User: The target is an NAD(P)H-dependent oxidoreductase.

Target sequence: MKKTLVIVTHPHIDQSVVNKRWIEELEKHPDQFTIHQIYQAYPDGVIDVAKEQALVEEHENLVFQFPVYWFNCPPLLKQWLDEVLAYGWAYGSEGDKLKNKKFMLALSAGGQEQVYSESGEYQISLEKIFTPFELTALYVGAVYQPLHAFYGLDTNPSEDDVIPTHQDIDNNAIQYVQKLLALSE

Starting minibinder: SNENFEKMSPEEKLKQMKKILRQIVRVMREARQTGDKEKGIEQLEDLEDEAEEVIDLFRGLKVDDDAQEEFENLEEDLEMWFDWAFVKVRNGQ

Here is the predicted structure of the unmutated complex.
Amino acid sequence: MKKTLVIVTHPHIDQSVVNKRWIEELEKHPDQFTIHQIYQAYPDGVIDVAKEQALVEEHENLVFQFPVYWFNCPPLLKQWLDEVLAYGWAYGSEGDKLKNKKFMLALSAGGQEQVYSESGEYQISLEKIFTPFELTALYVGAVYQPLHAFYGLDTNPSEDDVIPTHQDIDNNAIQYVQKLLALSE
Amino acid sequence: SNENFEKMSPEEKLKQMKKILRQIVRVMREARQTGDKEKGIEQLEDLEDEAEEVIDLFRGLKVDDDAQEEFENLEEDLEMWFDWAFVKVRNGQ
């Protein structure tokens, strides 16, 4: 049985290097992962809440995979959270459908990792930026997991930027899937 | 202009491919700084022509396994970076 639901939120997956490669690696384990691309499922932005809730209920682990846009998620994922995590299903006296499910983020960030540090330009880590997701997991009774990330894909005017190679992306994708497989142990 | 590529050793051709990778990043940076998308696209097209030529010449060589592996990695990196760079420059990103 597939244990892990990977909710992929990328509005332009064909133009993605990291998120597309992550999907390709996940597809090597079709007995483990349900890959659900919500921009493809809902091109008009109308989410079938009952269908999404049923899909979540069928899995032990939830992974939200997306590019970091303006220090946050793409808008359809915010809408998914607002609509799918409903009173009486995700929270409230009868709302227990996410309890004890593992909850993990997989983020592709344009900036280099050192930028996301106290001594870096943003002076705040990617983990802290995504505290609202950690709090969401805690509130609904899910078990928040350490996030997975790929940094530094976007170009920067700085001459010191490191250029990612396809090998960097391949190695990261292998590590990503290994982390996700370990969730089911 | 490209007659020099034919005379390059296999190692020099691999070095040229690495140089082209760095030039792609430079074009992206300049296009973002200046906002001149048309110049950026033209420069990327010129670099792509150079890359295709040096790649084609390298494919005609018989080289050891290490050099062949490095070539295949660089070819894949060039393809990835060109695809991404054209999108970013066209979109003003």
């Amino acid at each position: 049985m597939k244990k892990t639901l990977v909710i992929v939120t990328h509005p332009h997956i064909d133009q993605s290097v990291v998120n597309k490669r992550w999907i390709e690696e996940l597809e090597k384990h079709p007995d483990q992962f349900t890959i659900h691309q919500i921009y493809q499922a809902y091109p008009d932005g109308v989410i079938d809440v009952a269908k999404e809730q049923a899909l979540v209920e069928e899995h032990e682990n939830l992974v939200f995979q997306f590019p970091v846009y303006w220090f946050n998620c793409p808008p359809l994922l915010k809408q998914w959270l607002d609509e799918v995590l409903a009173y009486g299903w995700a929270y409230g006296s009868e709302g227990d459908k996410l309890k004890n499910k593992k909850f993990m983020l997989a983020l592709s960030a344009g900036g280099q990792e050192q930028v996301y540090s106290e001594s870096g330009e943003y002076q705040i880590s990617l983990e802290k930026i995504f505290t609202p997701f950690e709090l969401t997991a805690l509130y609904v009774g899910a078990v928040y997991q350490p996030l997975h990330a790929f940094y530094g894909l976007d170009t920067n005017p700085s001459e010191d930027d490191v250029i990612p190679t396809h090998q960097d992306i391949d190695n990261n994708a292998i590590q990503y899937v290994q982390k996700l497989l370990a969730l089911s142990e | 202009s490209n007659e020099n590529f034919e005379k390059m050793s296999p190692e020099e051709k691999l070095k040229q491919m690495k140089k082209i990778l760095r030039q792609i990043v430079r074009v992206m940076r300049e296009a973002r700084q200046t906002g001149d998308k048309e110049k950026g696209i033209e420069q990327l097209e010129d670099l792509e022509d150079e890359a295709e030529e040096v790649i084609d010449l390298f494919r005609g060589l018989k080289v050891d396994d290490d050099a062949q592996e490095e070539f295949e990695n660089l070819e894949e990196d060039l393809e990835m970076w060109f695809d991404w760079a054209f999108v970013k420059v066209r979109n003003g990103q």

All structures and binding effects here are computed, not measured.

Tell me whether V87L, in binder helix 4, affects binding. The starting design has no reliable pose, so Val87's contacts are unknown.

Advisor: It seems to: predicted binding improves, making this the running best. Leu87 rests against target Gln15, perhaps because it reaches farther than valine.

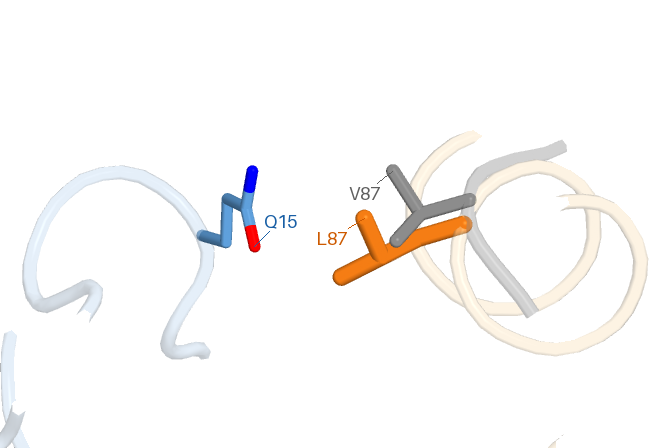
V87L beside target Gln15, with the old side chain gray, the new one orange and target residues blue. The close-ups each come from a single predicted structure, whose polar contacts are dashed; the text counts only contacts that most of the models share.

User: Binder Asp77, in helix 4, touches target Thr165 and hydrogen-bonds to His166's backbone and side chain. Does D77Y hurt binding?

Advisor: Yes, predicted binding suffers badly, and no dependable pose emerges. A bulky tyrosine probably cannot reproduce the small carboxylate's hydrogen bonds.

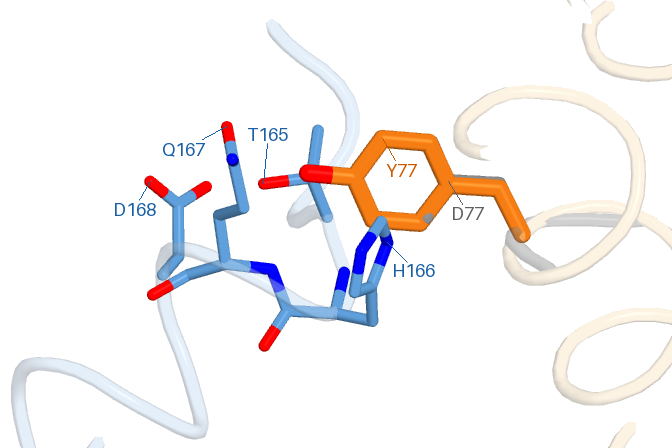
D77Y overlaid on the earlier pose, with target Thr165, His166, Gln167 and Asp168.

User: Binder Phe82, in helix 4, makes no consistent target contact. True or false: F82L would cost some binding.

Advisor: False; it gains predicted binding and is carried forward. Leu82 also stays off the target, so contacts don't explain the gain.

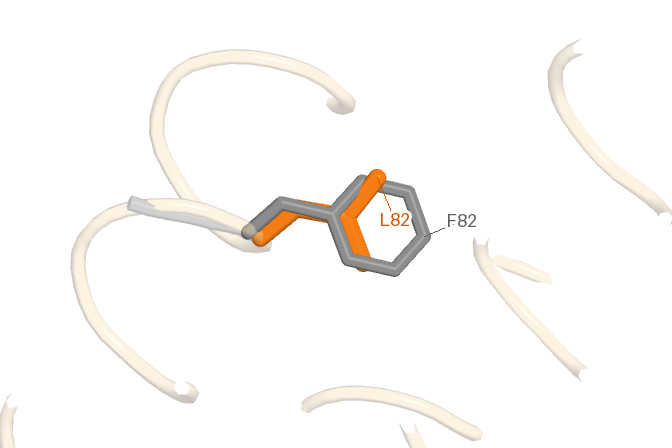
F82L, with no target residue close enough to draw.

User: Binder Trp81, in helix 4, lies against target Leu153, Ile163 and Pro164, hydrogen-bonding to Pro164's backbone. Would dropping W81I mean missing a better binder?

Advisor: No, drop it; predicted binding declines steeply. The pose becomes uncertain, likely because isoleucine lacks both the broad ring and its hydrogen-bond donor.

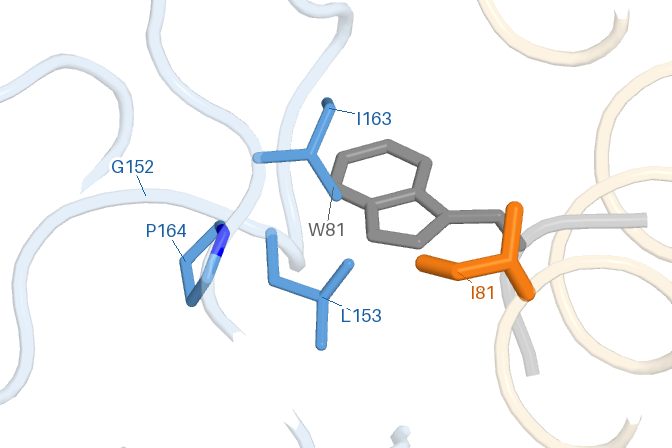
W81I with target Gly152, Leu153, Ile163 and Pro164.

User: In binder helix 2, Val25 contacts target Pro157 and Ile163, and Gln33 grazes target Asn156. In helix 4, Lys88 salt-bridges target Asp154. Sort V25M/Q33K/K88L: stronger, weaker or no change.

Advisor: Much weaker, as modelled. Met25 adds target Thr155, Lys33 disengages, and Leu88 merely brushes target Gln15. Losing the salt bridge may contribute, as may binder Trp81 and Trp84 loosening from target Leu153.

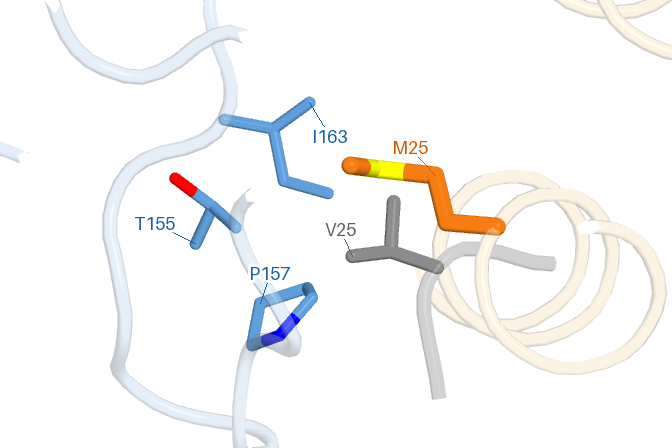
V25M with target Thr155, Pro157 and Ile163.

User: Binder Met28, in helix 2, skims target Leu153, Asp154 and Thr155. In helix 4, Asn73 hydrogen-bonds to target His166 and Leu87 meets target Gln15. Tell me whether M28R/N73S/L87H affects binding.

Advisor: It seems to: predicted binding weakens. Arg28 salt-bridges target Asp154 and His87 retains target Gln15, but Ser73 hardly reaches target His166. That loss, with reduced contact at target Leu153 and Thr165, may outweigh the gains.

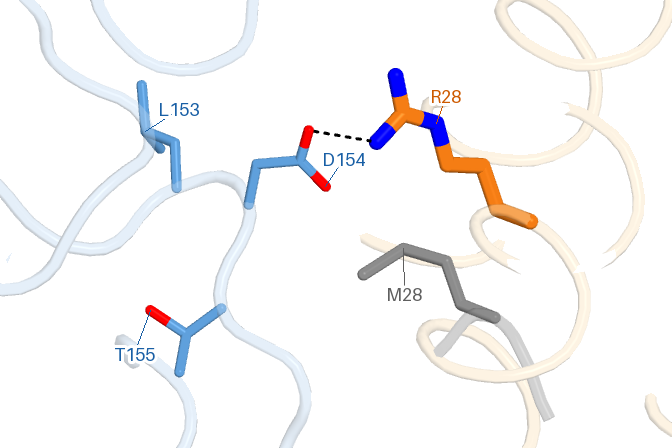
M28R with target Leu153, Asp154 and Thr155.

User: Binder Met80, in helix 4, nestles among target Val17, Thr165, His166 and Ile169. Does M80L hurt binding?

Advisor: Yes, severely in the prediction, leaving no trustworthy pose. Leucine is also hydrophobic, but its branched shape probably fits poorly where flexible methionine threads in.

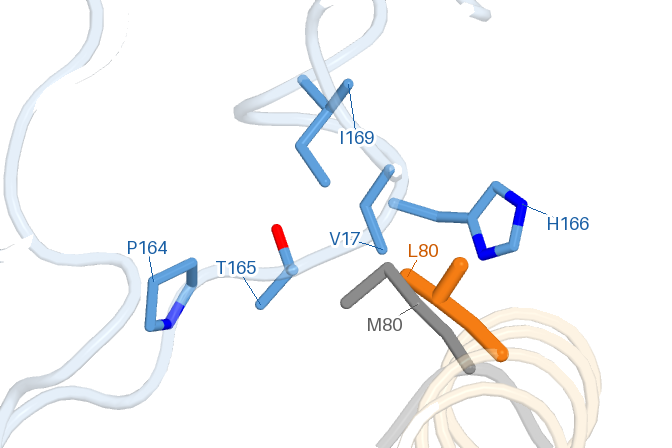
M80L with target Val17, Pro164, Thr165, His166 and Ile169.

User: Binder Met28 lightly touches the target's Asp154 loop, while binder Asp77 holds target His166. True or false: M28H/D77H would cost binding.

Advisor: True, much of the predicted binding is lost, along with any reliable pose. Given D77Y, removing the aspartate is the likelier cause, though this variant doesn't isolate it.

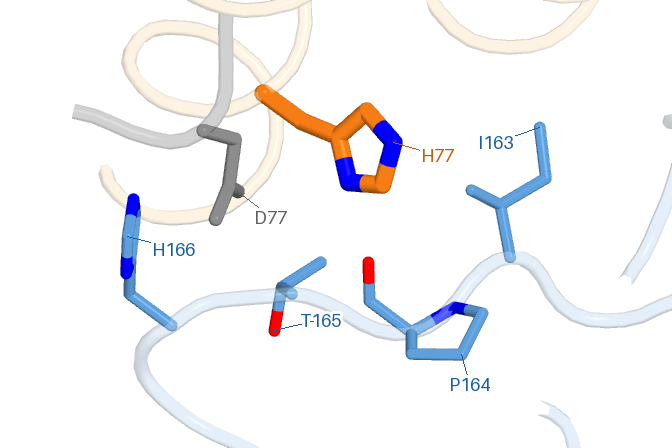
D77H with target Ile163, Pro164, Thr165 and His166.

User: Binder Arg32, in helix 2, salt-bridges target Asp154 and hydrogen-bonds to its backbone. Binder Gly40 (helix 3) and Val89 (helix 4) lack lasting target contacts. Would skipping R32Q/G40A/V89I mean missing a better binder?

Advisor: No, computed binding declines. None of the new residues engages the target, and contacts with target Asn156, Pro157 and Thr165 thin out. Losing the arginine's charge pairing plausibly contributes.

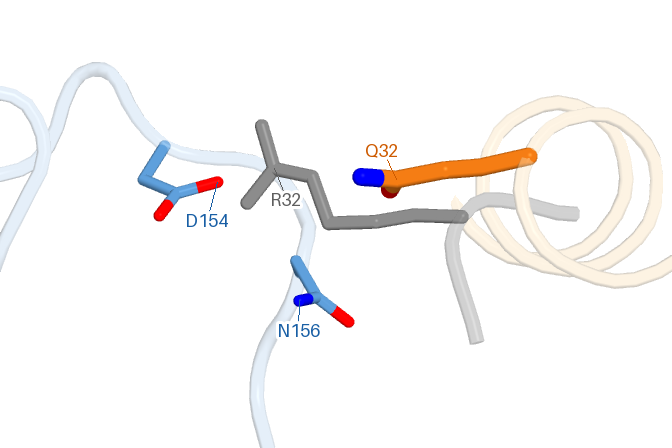
R32Q with target Asp154 and Asn156.

User: Binder Lys88 pairs with target Asp154. Is K88N stronger, weaker or unchanged?

Advisor: Weaker, by prediction. Asn88 makes no persistent target contact; short and neutral, it presumably cannot stand in for the salt bridge.

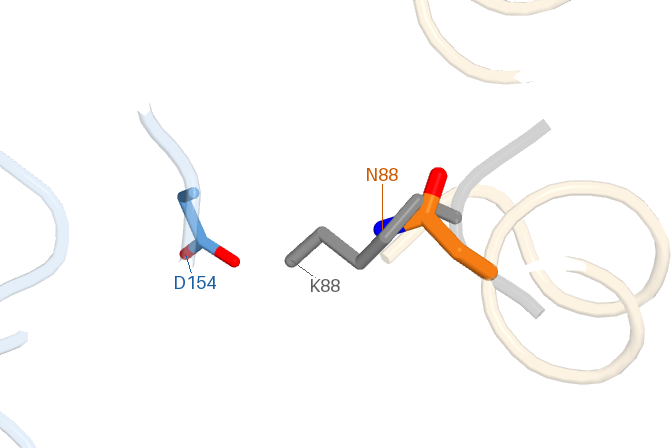
K88N with target Asp154.

User: Binder Gln33 grazes target Asn156. Binder Trp84, in helix 4, contacts target Val17 and Leu153, hydrogen-bonding to the latter's backbone. Tell me whether Q33F/W84Y affects binding.

Advisor: It seems to: modelled binding improves, and both replacements join the running best. Phe33 lies against target Asn156 and Pro157. Tyr84 keeps the hydrophobic contacts and hydrogen-bonds to target Asp154, while binder Arg29 gains a hydrogen bond to target Thr155. Either new ring could be responsible.

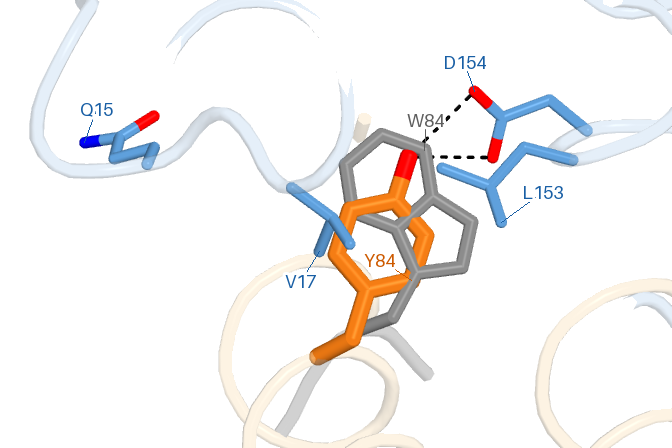
W84Y with target Gln15, Val17, Leu153 and Asp154.

User: Binder Arg32 now only brushes target Asp154, and binder Phe33 covers target Asn156 and Pro157. Does R32H/F33L hurt binding?

Advisor: Yes, it is predicted to. Neither new residue holds the target, and binder Arg29 loses target Thr155. The shorter side chains may support this target loop less well.

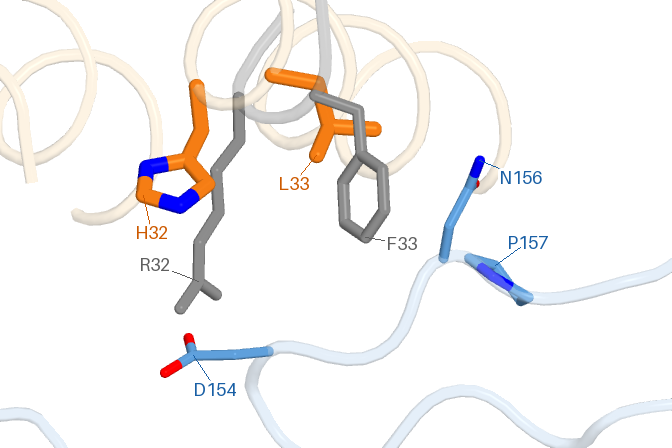
R32H/F33L with target Asp154, Asn156 and Pro157.

User: Binder Arg22, in helix 2, touches target Ile163; Glu76 and Asp77, in binder helix 4, hydrogen-bond to target His166. True or false: R22V/E76T/D77K would cost binding.

Advisor: True, the predicted loss is large, with no convincing pose. Lysine cannot accept hydrogen bonds as Asp77 does, a likely factor, although the other replacements may matter.

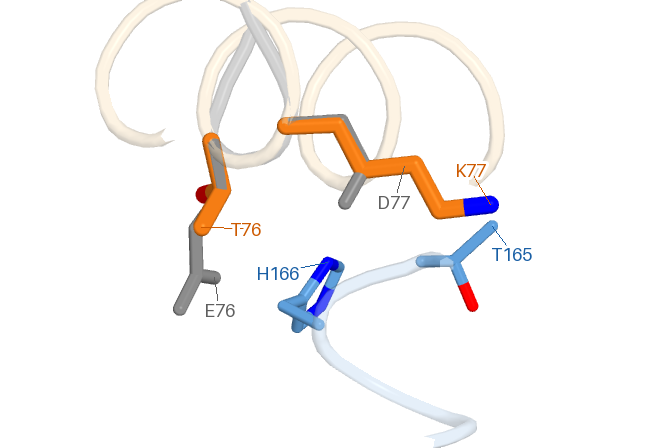
E76T/D77K overlaid on the earlier pose, with target Thr165 and His166.

User: Binder Tyr84 contacts target Val17, Leu153 and Asp154. I'm tempted to drop Y84L. Would I miss a better binder?

Advisor: No, expected binding declines. Leu84 keeps only target Val17, and binder Phe33 loses its contacts. The ring and hydroxyl seem needed to reach the target loop.

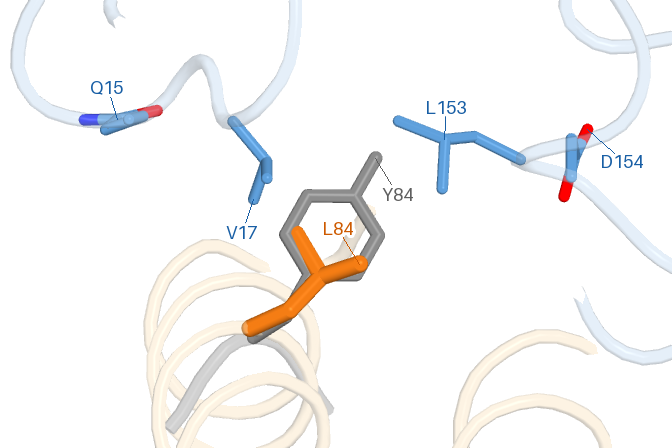
Y84L with target Gln15, Val17, Leu153 and Asp154.

User: Binder Arg59 (helix 3) and Asp64 (a loop) have no stable target contact; binder Leu87 touches target Gln15. Sort R59K/D64S/L87I: stronger, weaker or no change.

Advisor: Stronger in the prediction, so it becomes the running best. Ile87 still meets target Gln15, and the other two remain uninvolved. A new salt bridge from binder Arg26 to target Asp161 may help, but no single replacement can be credited.

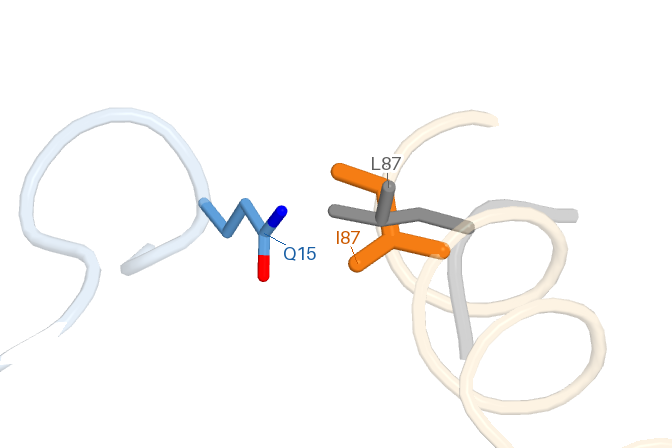
L87I with target Gln15.

User: Binder Glu69, in helix 4, has no regular target partner. Tell me whether E69K affects binding.

Advisor: It doesn't appear to: predicted binding is about the same, and Glu69 stays. Lys69 also finds no partner, which probably makes the charge reversal tolerable.

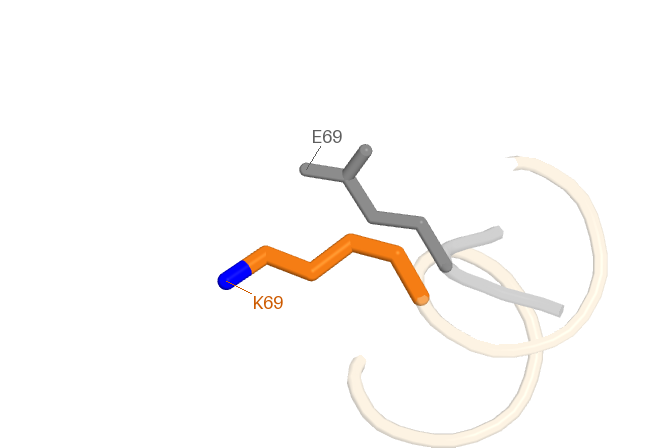
E69K, with no target residue near enough to show.

User: In binder helix 2, Lys13 lacks target contacts and Arg26 salt-bridges target Asp161. Binder Glu76 hydrogen-bonds to target His166 and sits near target Asp170. Does K13L/R26M/E76Y hurt binding?

Advisor: No, it helps predicted binding, and all three are kept. Tyr76 leans on target His166, while Leu13 and Met26 stay clear. Binder Leu21 gains target Ile163, though binder Asn73 loses its hydrogen bond. Relieving repulsion from target Asp170 may help offset the lost polar contacts.

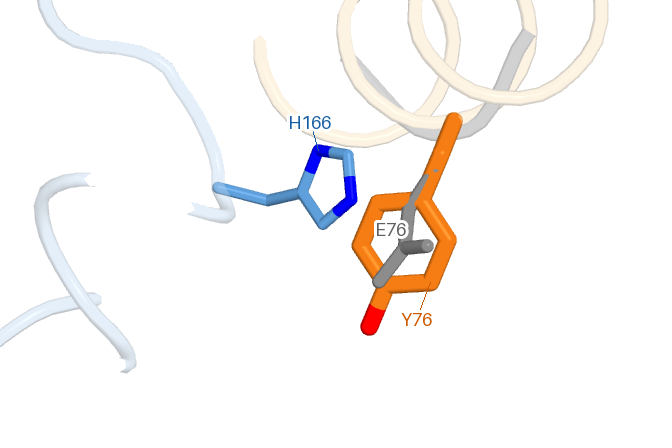
E76Y with target His166.

User: Binder Leu21, in helix 2, touches target Ile163, binder Tyr76 meets target His166, and binder Tyr84 spans target Val17, Leu153 and Asp154. True or false: L21V/Y76L/Y84V would cost binding.

Advisor: True, predicted binding falls sharply. Leu76 retains target His166, but Val21 scarcely reaches target Ile163 and Val84 keeps only target Val17. As with Y84L, losing that ring probably contributes, despite new contacts elsewhere.

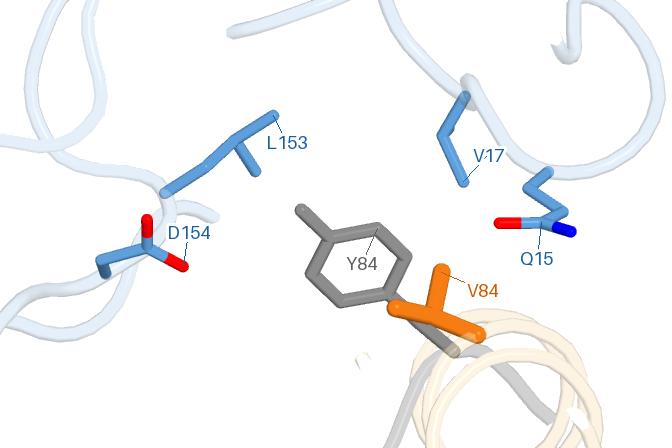
Y84V with target Gln15, Val17, Leu153 and Asp154.

User: Which design is best overall, and what does this target want?

Advisor: The best carries K13L/R26M/Q33F/R59K/D64S/E76Y/F82L/W84Y/V87I. It is predicted to bind far better than the start, with a confidently modelled interface.

Final sequence: SNENFEKMSPEELLKQMKKILRQIVMVMREARFTGDKEKGIEQLEDLEDEAEEVIDLFKGLKVSDDAQEEFENLEYDLEMWLDYAFIKVRNGQ

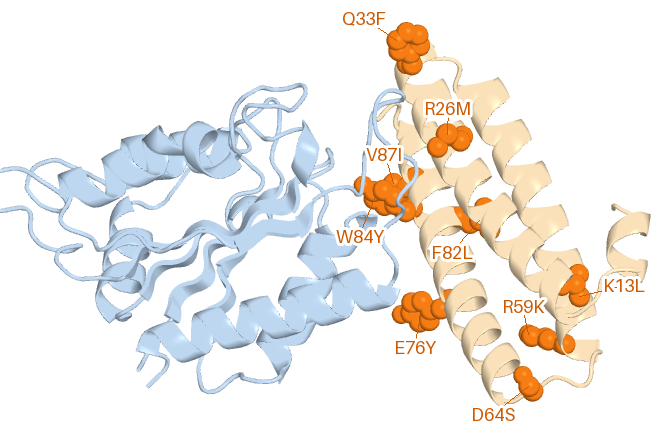
The final complex, target pale blue and binder pale orange, with side chains that differ from the start as orange spheres.

The predictions favor an interface built on binder helix 4. Single replacements support a small hydrogen-bond acceptor, Asp77, at target His166; flexible Met80 against target Val17 and Ile169; broad Trp81 across target Leu153, Ile163 and Pro164; and hydrogen-bonding, aromatic Tyr84 plus positive Lys88 at target Asp154. Leucine or isoleucine at binder position 87 suits target Gln15.

Binder helix 2 adds Leu21, Arg22 and Val25 against target Ile163, and Arg29 hydrogen-bonding along the same target loop. Less certainly, combined replacements favor tyrosine at binder position 76 and phenylalanine at 33, although Phe33 is not among the final contacts.

The predictions argue against replacing binder Asp77, removing the charge at 88, or putting branched aliphatic side chains at 80, 81 or 84, where hydrophobicity alone appears insufficient.